User: How can a small helical binder cover a sheet and its loops where greasy and aromatic side chains lie among charged ones? The target is an organic solvent tolerance-like N-terminal domain-containing protein from unclassified Rhodobacterales, possibly just one domain of it.

Target sequence: MNLGTRKVRAYGDADRFVVADNGGIYTRLRVAVSGNSVYIATATVLFRNGDAVTYQIDALIEQGTVSGAVDLPGGGRAIVHVDMLYRRRRNGKGVAVVTLQGLTA

Starting binder: MREEDKEATRKIFKGFNFNELVAAYRAVYPFRNLSKEGREFFKAVSGIAFDRLEELHAEKMRQ

Reply: It has to bury nonpolar surface, such as the target's Tyr39 and Leu85, without stranding charges such as its Asp58 and Arg87. The binder approaches with its second and third helices. All structures and outcomes here are computed, not measured.

User: In helix 2, binder Tyr29 rests on target Ala14. What does Y29E do?

Reply: It is predicted to be harmless, but no gain, so the parent sequence, the best design so far, stays. Glutamate only grazes Ala14, while binder Arg32 gains a salt bridge to target Asp13, perhaps offsetting the loss.

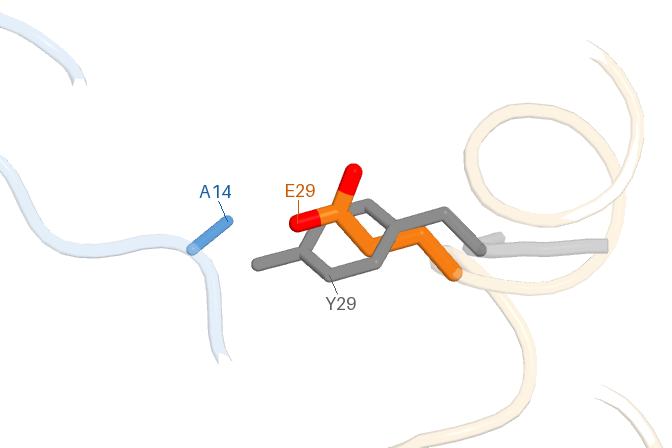
Y29E beside target Ala14, with the old side chain gray, the new one orange and target residues blue. Each close-up shows one of several predicted models, with close polar atoms joined by dashes; the text goes by what most predictions agree on, which may be fewer bonds.

User: In helix 3, binder Glu54 lies against target Tyr39 and pairs with target Arg87. How about E54D?

Reply: This mutant ranks lower and is dropped. Aspartate keeps the salt bridge but, one carbon shorter, loses Tyr39, which may be the cost in this setting.

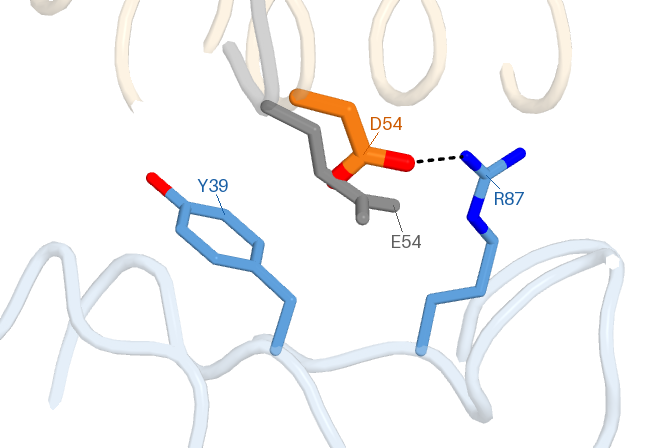
E54D with target Tyr39 and Arg87.

User: Also in helix 3, Phe42 has no steady partner, and Gly47 hydrogen-bonds through its backbone to target Arg87. What about F42Y with G47S?

Reply: The pair is predicted to be helpful and joins the parent sequence. Both new side chains touch target Tyr11, and the backbone bond survives. Better coverage of that loop is a plausible reason, though neither mutation can be credited separately.

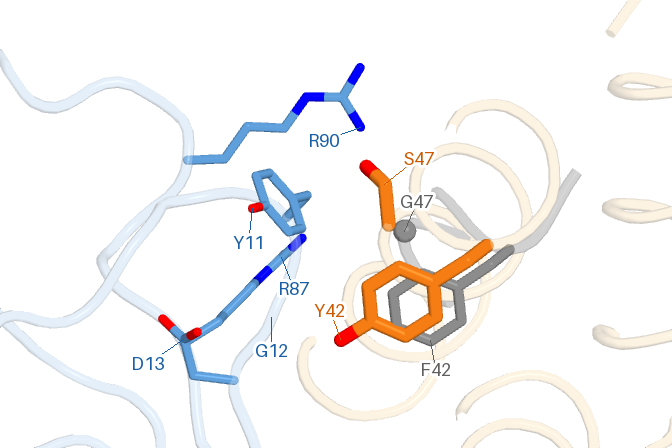
G47S and F42Y near target Tyr11, Gly12 and Arg87.

User: What if E54R reverses the charge that meets target Tyr39 and Arg87?

Reply: It ranks far lower. Arginine lies on target Tyr39 and Leu60, but the salt bridge is gone. Placing a positive charge near Arg87 probably compounds that loss.

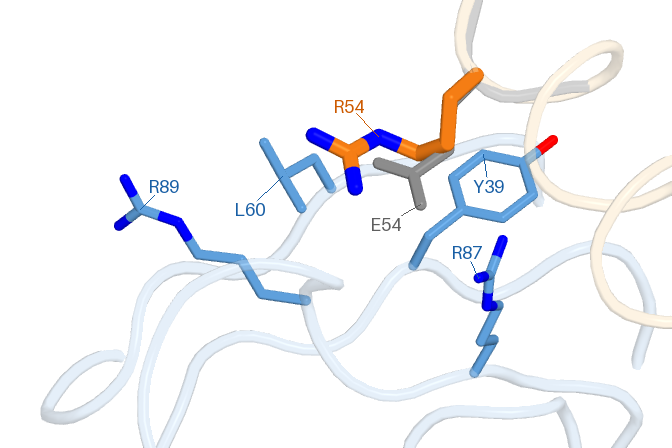
E54R among target Tyr39, Leu60, Arg87 and Arg89.

User: Binder His57, in helix 3, touches target Tyr39 and hydrogen-bonds to target Asp58. How does H57W fare?

Reply: The ranking hardly moves, so histidine stays. Tryptophan spreads over target Tyr39, Asp58, Ala59 and Leu60 without the hydrogen bonds, apparently an even trade of polar contacts for packing.

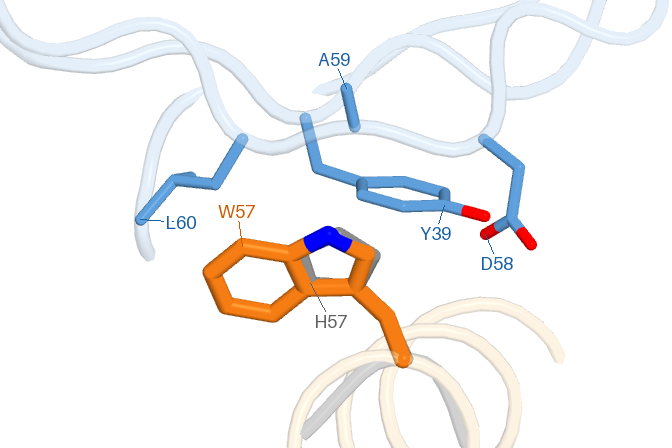
H57W with target Tyr39, Asp58, Ala59 and Leu60.

User: Binder Lys43, on the same helix, leans on target Tyr11. And K43Y?

Reply: It is predicted to be harmless, with no advantage, and is not kept. Tyrosine also leans on Tyr11, suggesting that either a ring or lysine's carbon chain can supply this contact.

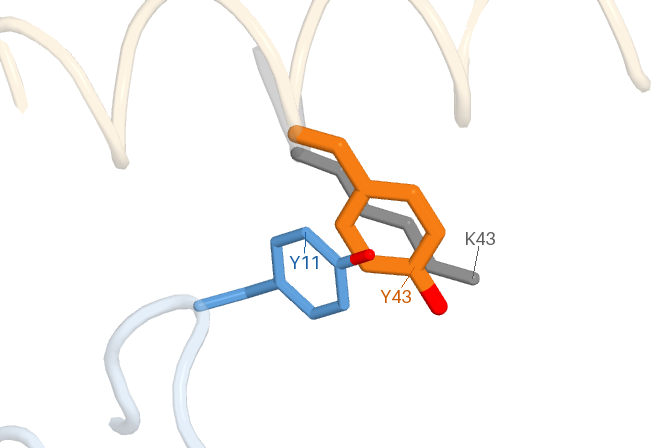
K43Y next to target Tyr11.

User: Binder Ser47 touches target Tyr11 and bonds through its backbone to Arg87, the salt-bridge partner of binder Glu54. What happens with S47W plus E54L?

Reply: Together they are predicted to be harmful. Tryptophan reaches target Ala10, Tyr11 and Arg90, and leucine lies against target Tyr39 and Arg87. Both polar links to Arg87 vanish, which the added packing seemingly cannot repay.

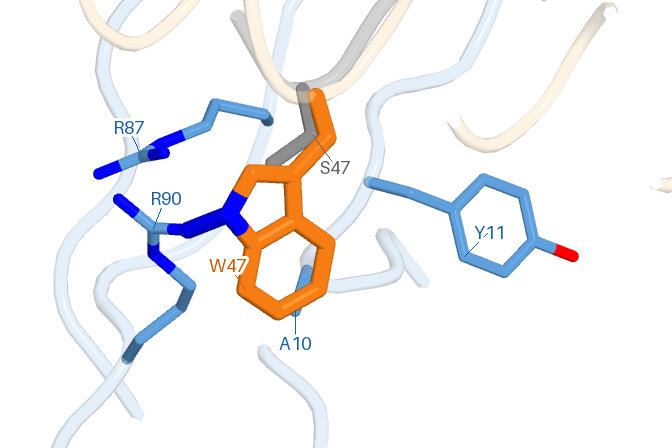
S47W with target Ala10, Tyr11, Arg87 and Arg90.

User: In helix 2, binder Arg26 sits on target Leu85. What does R26Y give?

Reply: A mutant that ranks higher and becomes the parent sequence. Tyrosine covers both Ala14 and Leu85 of the target, and binder Val22 regains contact with Leu85. An aromatic ring likely suits this nonpolar patch better than a charged side chain.

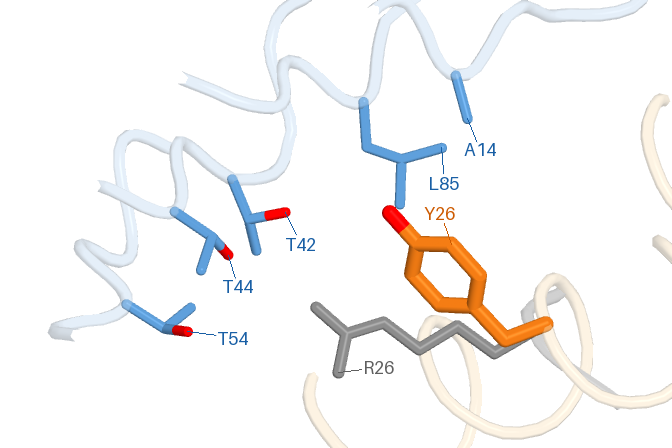
R26Y over target Ala14 and Leu85, with nearby threonines.

User: Binder Glu54 still meets target Tyr39 and Arg87. How does E54I compare?

Reply: Isoleucine is predicted to be harmful. It keeps the Tyr39 contact but cannot pair with Arg87, and a new hydrogen bond from binder Ser47 to target Arg90 does not appear to compensate.

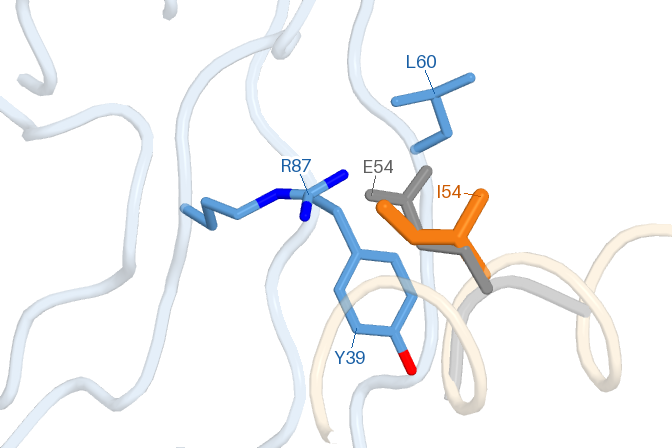
E54I with target Tyr39, Leu60 and Arg87.

User: With those same Glu54 contacts, what does E54D do in the current parent sequence?

Reply: This time it ranks about level, and glutamate stays. Aspartate again holds Arg87 and gives up Tyr39, while the backbone bond to Arg87 shifts from binder Ser47 to Phe50. The contacts do not explain why shortening cost more earlier.

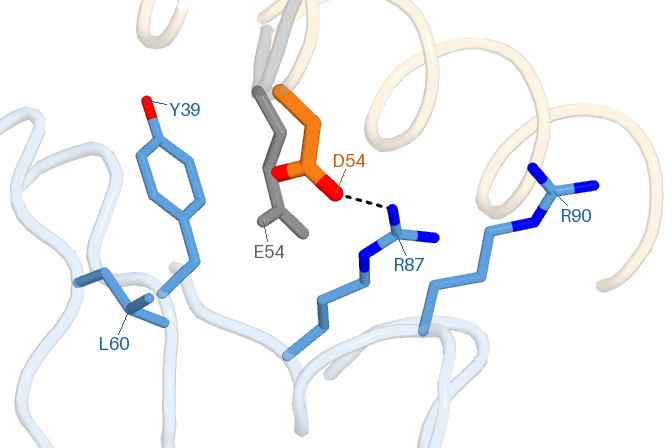
E54D with target Tyr39, Leu60, Arg87 and Arg90.

User: Binder Phe18, in helix 2, covers target Ala41, Thr42, Gln56 and Asp58, while Leu53, in helix 3, touches target Tyr39. What about F18I with L53S?

Reply: The mutant ranks much lower. Isoleucine reaches only Asp58, while serine still touches Tyr39 and hydrogen-bonds to it. Losing the broad ring is a likely cause, but the smaller residue at 53 may share responsibility.

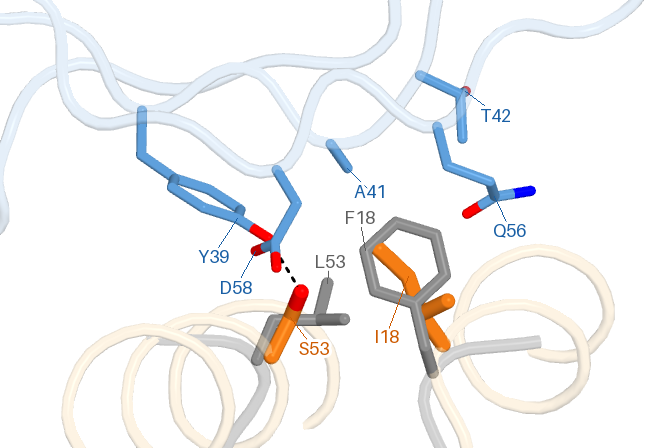
F18I and L53S with target Tyr39, Ala41, Thr42, Gln56 and Asp58.

User: Binder Tyr25, in helix 2, touches target Ala14 and Leu85 and hydrogen-bonds to the Ala14 backbone. Suppose Y25L comes with E54D, changing the glutamate on target Tyr39 and Arg87?

Reply: This combination is predicted to be helpful, and both mutations enter the parent sequence. Leucine keeps Leu85, binder Tyr29 takes over the Ala14 hydrogen bond, and aspartate retains the salt bridge. Since E54D alone made little difference, the gain probably comes from Y25L or the pairing, perhaps by letting helix 2 settle differently.

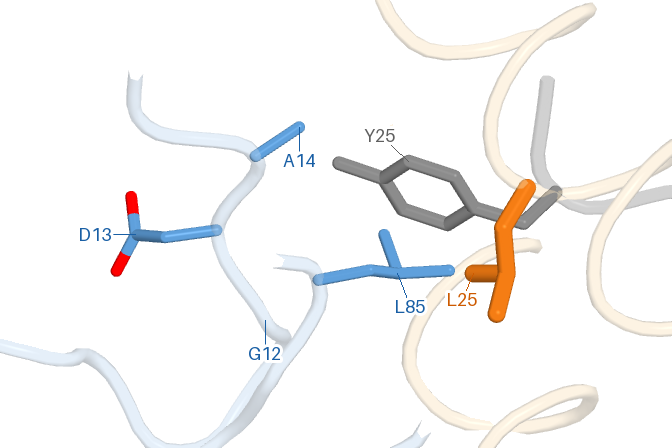
Y25L near target Gly12, Asp13, Ala14 and Leu85.

User: Binder Tyr42 now lies on target Tyr11 and hydrogen-bonds to the backbone of target Gly12. What follows from Y42M?

Reply: It ranks lower. Methionine still touches Tyr11 but has no hydroxyl for Gly12, and binder Arg39 loses its hydrogen bond to Tyr11. Tyrosine seems to help organize the contacts around this loop.

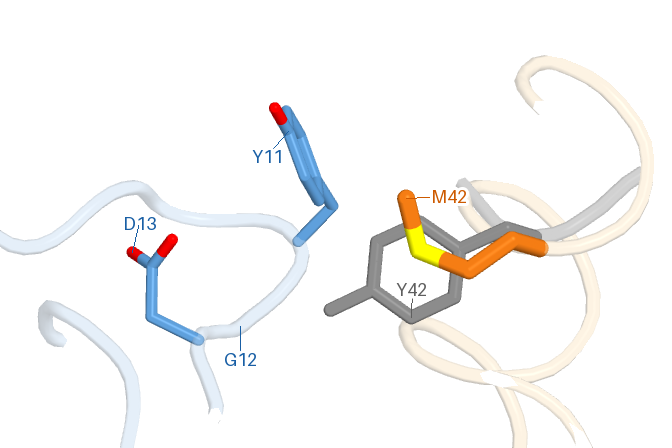
Y42M with target Tyr11, Gly12 and Asp13.

User: Binder Ser47 now just brushes target Tyr11 and Arg87, and binder His57 hydrogen-bonds to target Asp58. How do S47Q and H57Y fare together?

Reply: They are predicted to be harmful. Glutamine makes only glancing contacts, while tyrosine covers target Tyr39, Asp58, Ala59 and Leu60 without the hydrogen bonds. Tryptophan made a similar trade harmlessly in an earlier parent sequence, so the lost bonds may not be the whole explanation.

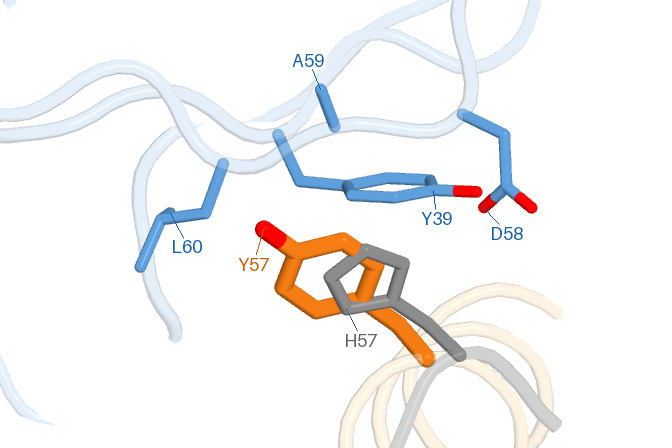
H57Y with target Tyr39, Asp58, Ala59 and Leu60.

User: In helix 3, Ser46 hydrogen-bonds to the backbone of target Tyr11, which its neighbor Ser47 only skims. What of S46H with S47I?

Reply: The pair ranks lower. Histidine keeps the bond and touches target Tyr11 and Asp13, and isoleucine meets Tyr11. However, binder Tyr29 and Tyr42 lose their hydrogen bonds to the target backbone, suggesting that the extra bulk displaces neighboring contacts.

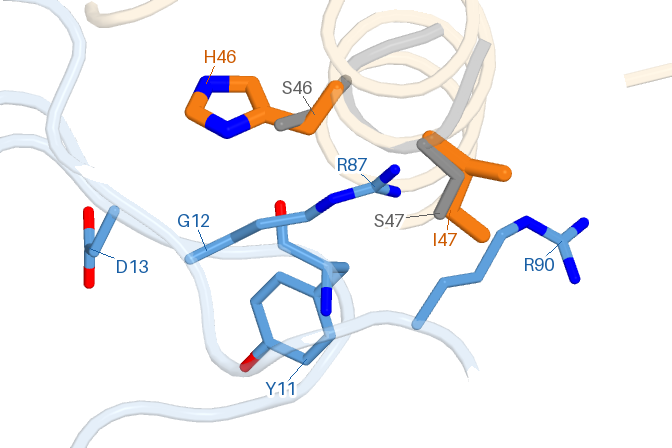
S46H and S47I near target Tyr11, Gly12, Asp13 and Arg87.

User: Binder Phe50, in helix 3, contacts target Gly12, Tyr39, Leu85, Tyr86 and Arg87, and Phe18 still spans target Ala41, Thr42, Gln56 and Asp58. What about F18M with F50L?

Reply: This is predicted to be very harmful. The binder can no longer be placed reliably, so new contacts cannot be described. Removing both rings plausibly takes away two anchors, though their separate contributions are unknown.

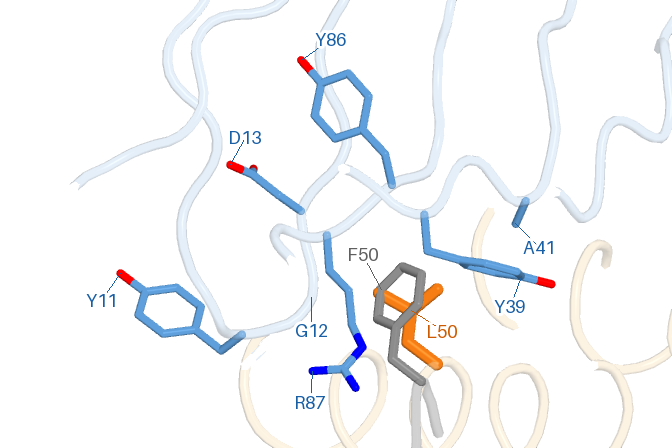
F50L near target Gly12, Tyr39, Tyr86 and Arg87.

User: Which design comes out best, and what does this target want?

Reply: The best carries Y25L, R26Y, F42Y, G47S and E54D. It ranks far higher than the start, with a confidently predicted interface.

Final binder: MREEDKEATRKIFKGFNFNELVAALYAVYPFRNLSKEGREFYKAVSSIAFDRLDELHAEKMRQ

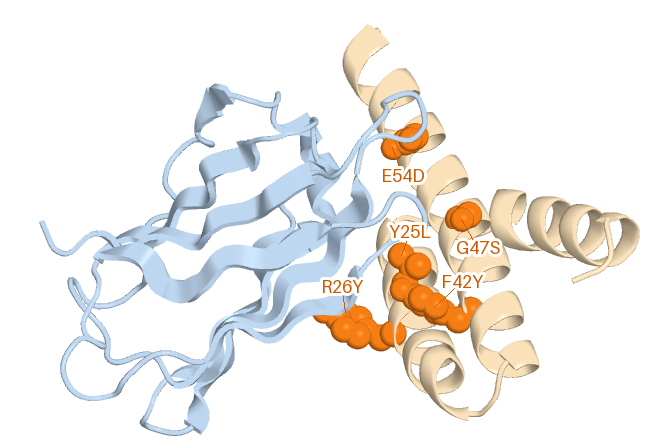
The final complex, with the target pale blue, the binder pale orange and side chains that differ from the start as orange spheres.

The predictions favor a nonpolar core built on binder Phe18 and Phe50, with Leu53 against target Tyr39, although these were only changed in pairs. Around target Leu85 and Ala14, they favor Val22, leucine at 25 and an aromatic ring at 26. At the target's Tyr11 and Gly12, they favor tyrosine at binder position 42 and small serines at 46 and 47, while position 43 tolerates lysine or tyrosine.

Around that core, charges should match. An acid at binder position 54 pairs with target Arg87, binder Asp51 pairs with Arg87 and Arg90, and binder His57 and Lys60 meet target Asp58. Asp51 and Lys60 were never varied, so their value is inferred from contacts alone.

The predictions disfavor a positive or purely greasy residue at 54, methionine at 42, and the combinations that remove the core phenylalanines or enlarge positions 46 and 47. Extra packing that costs salt bridges or hydrogen bonds is often predicted to bring no benefit here.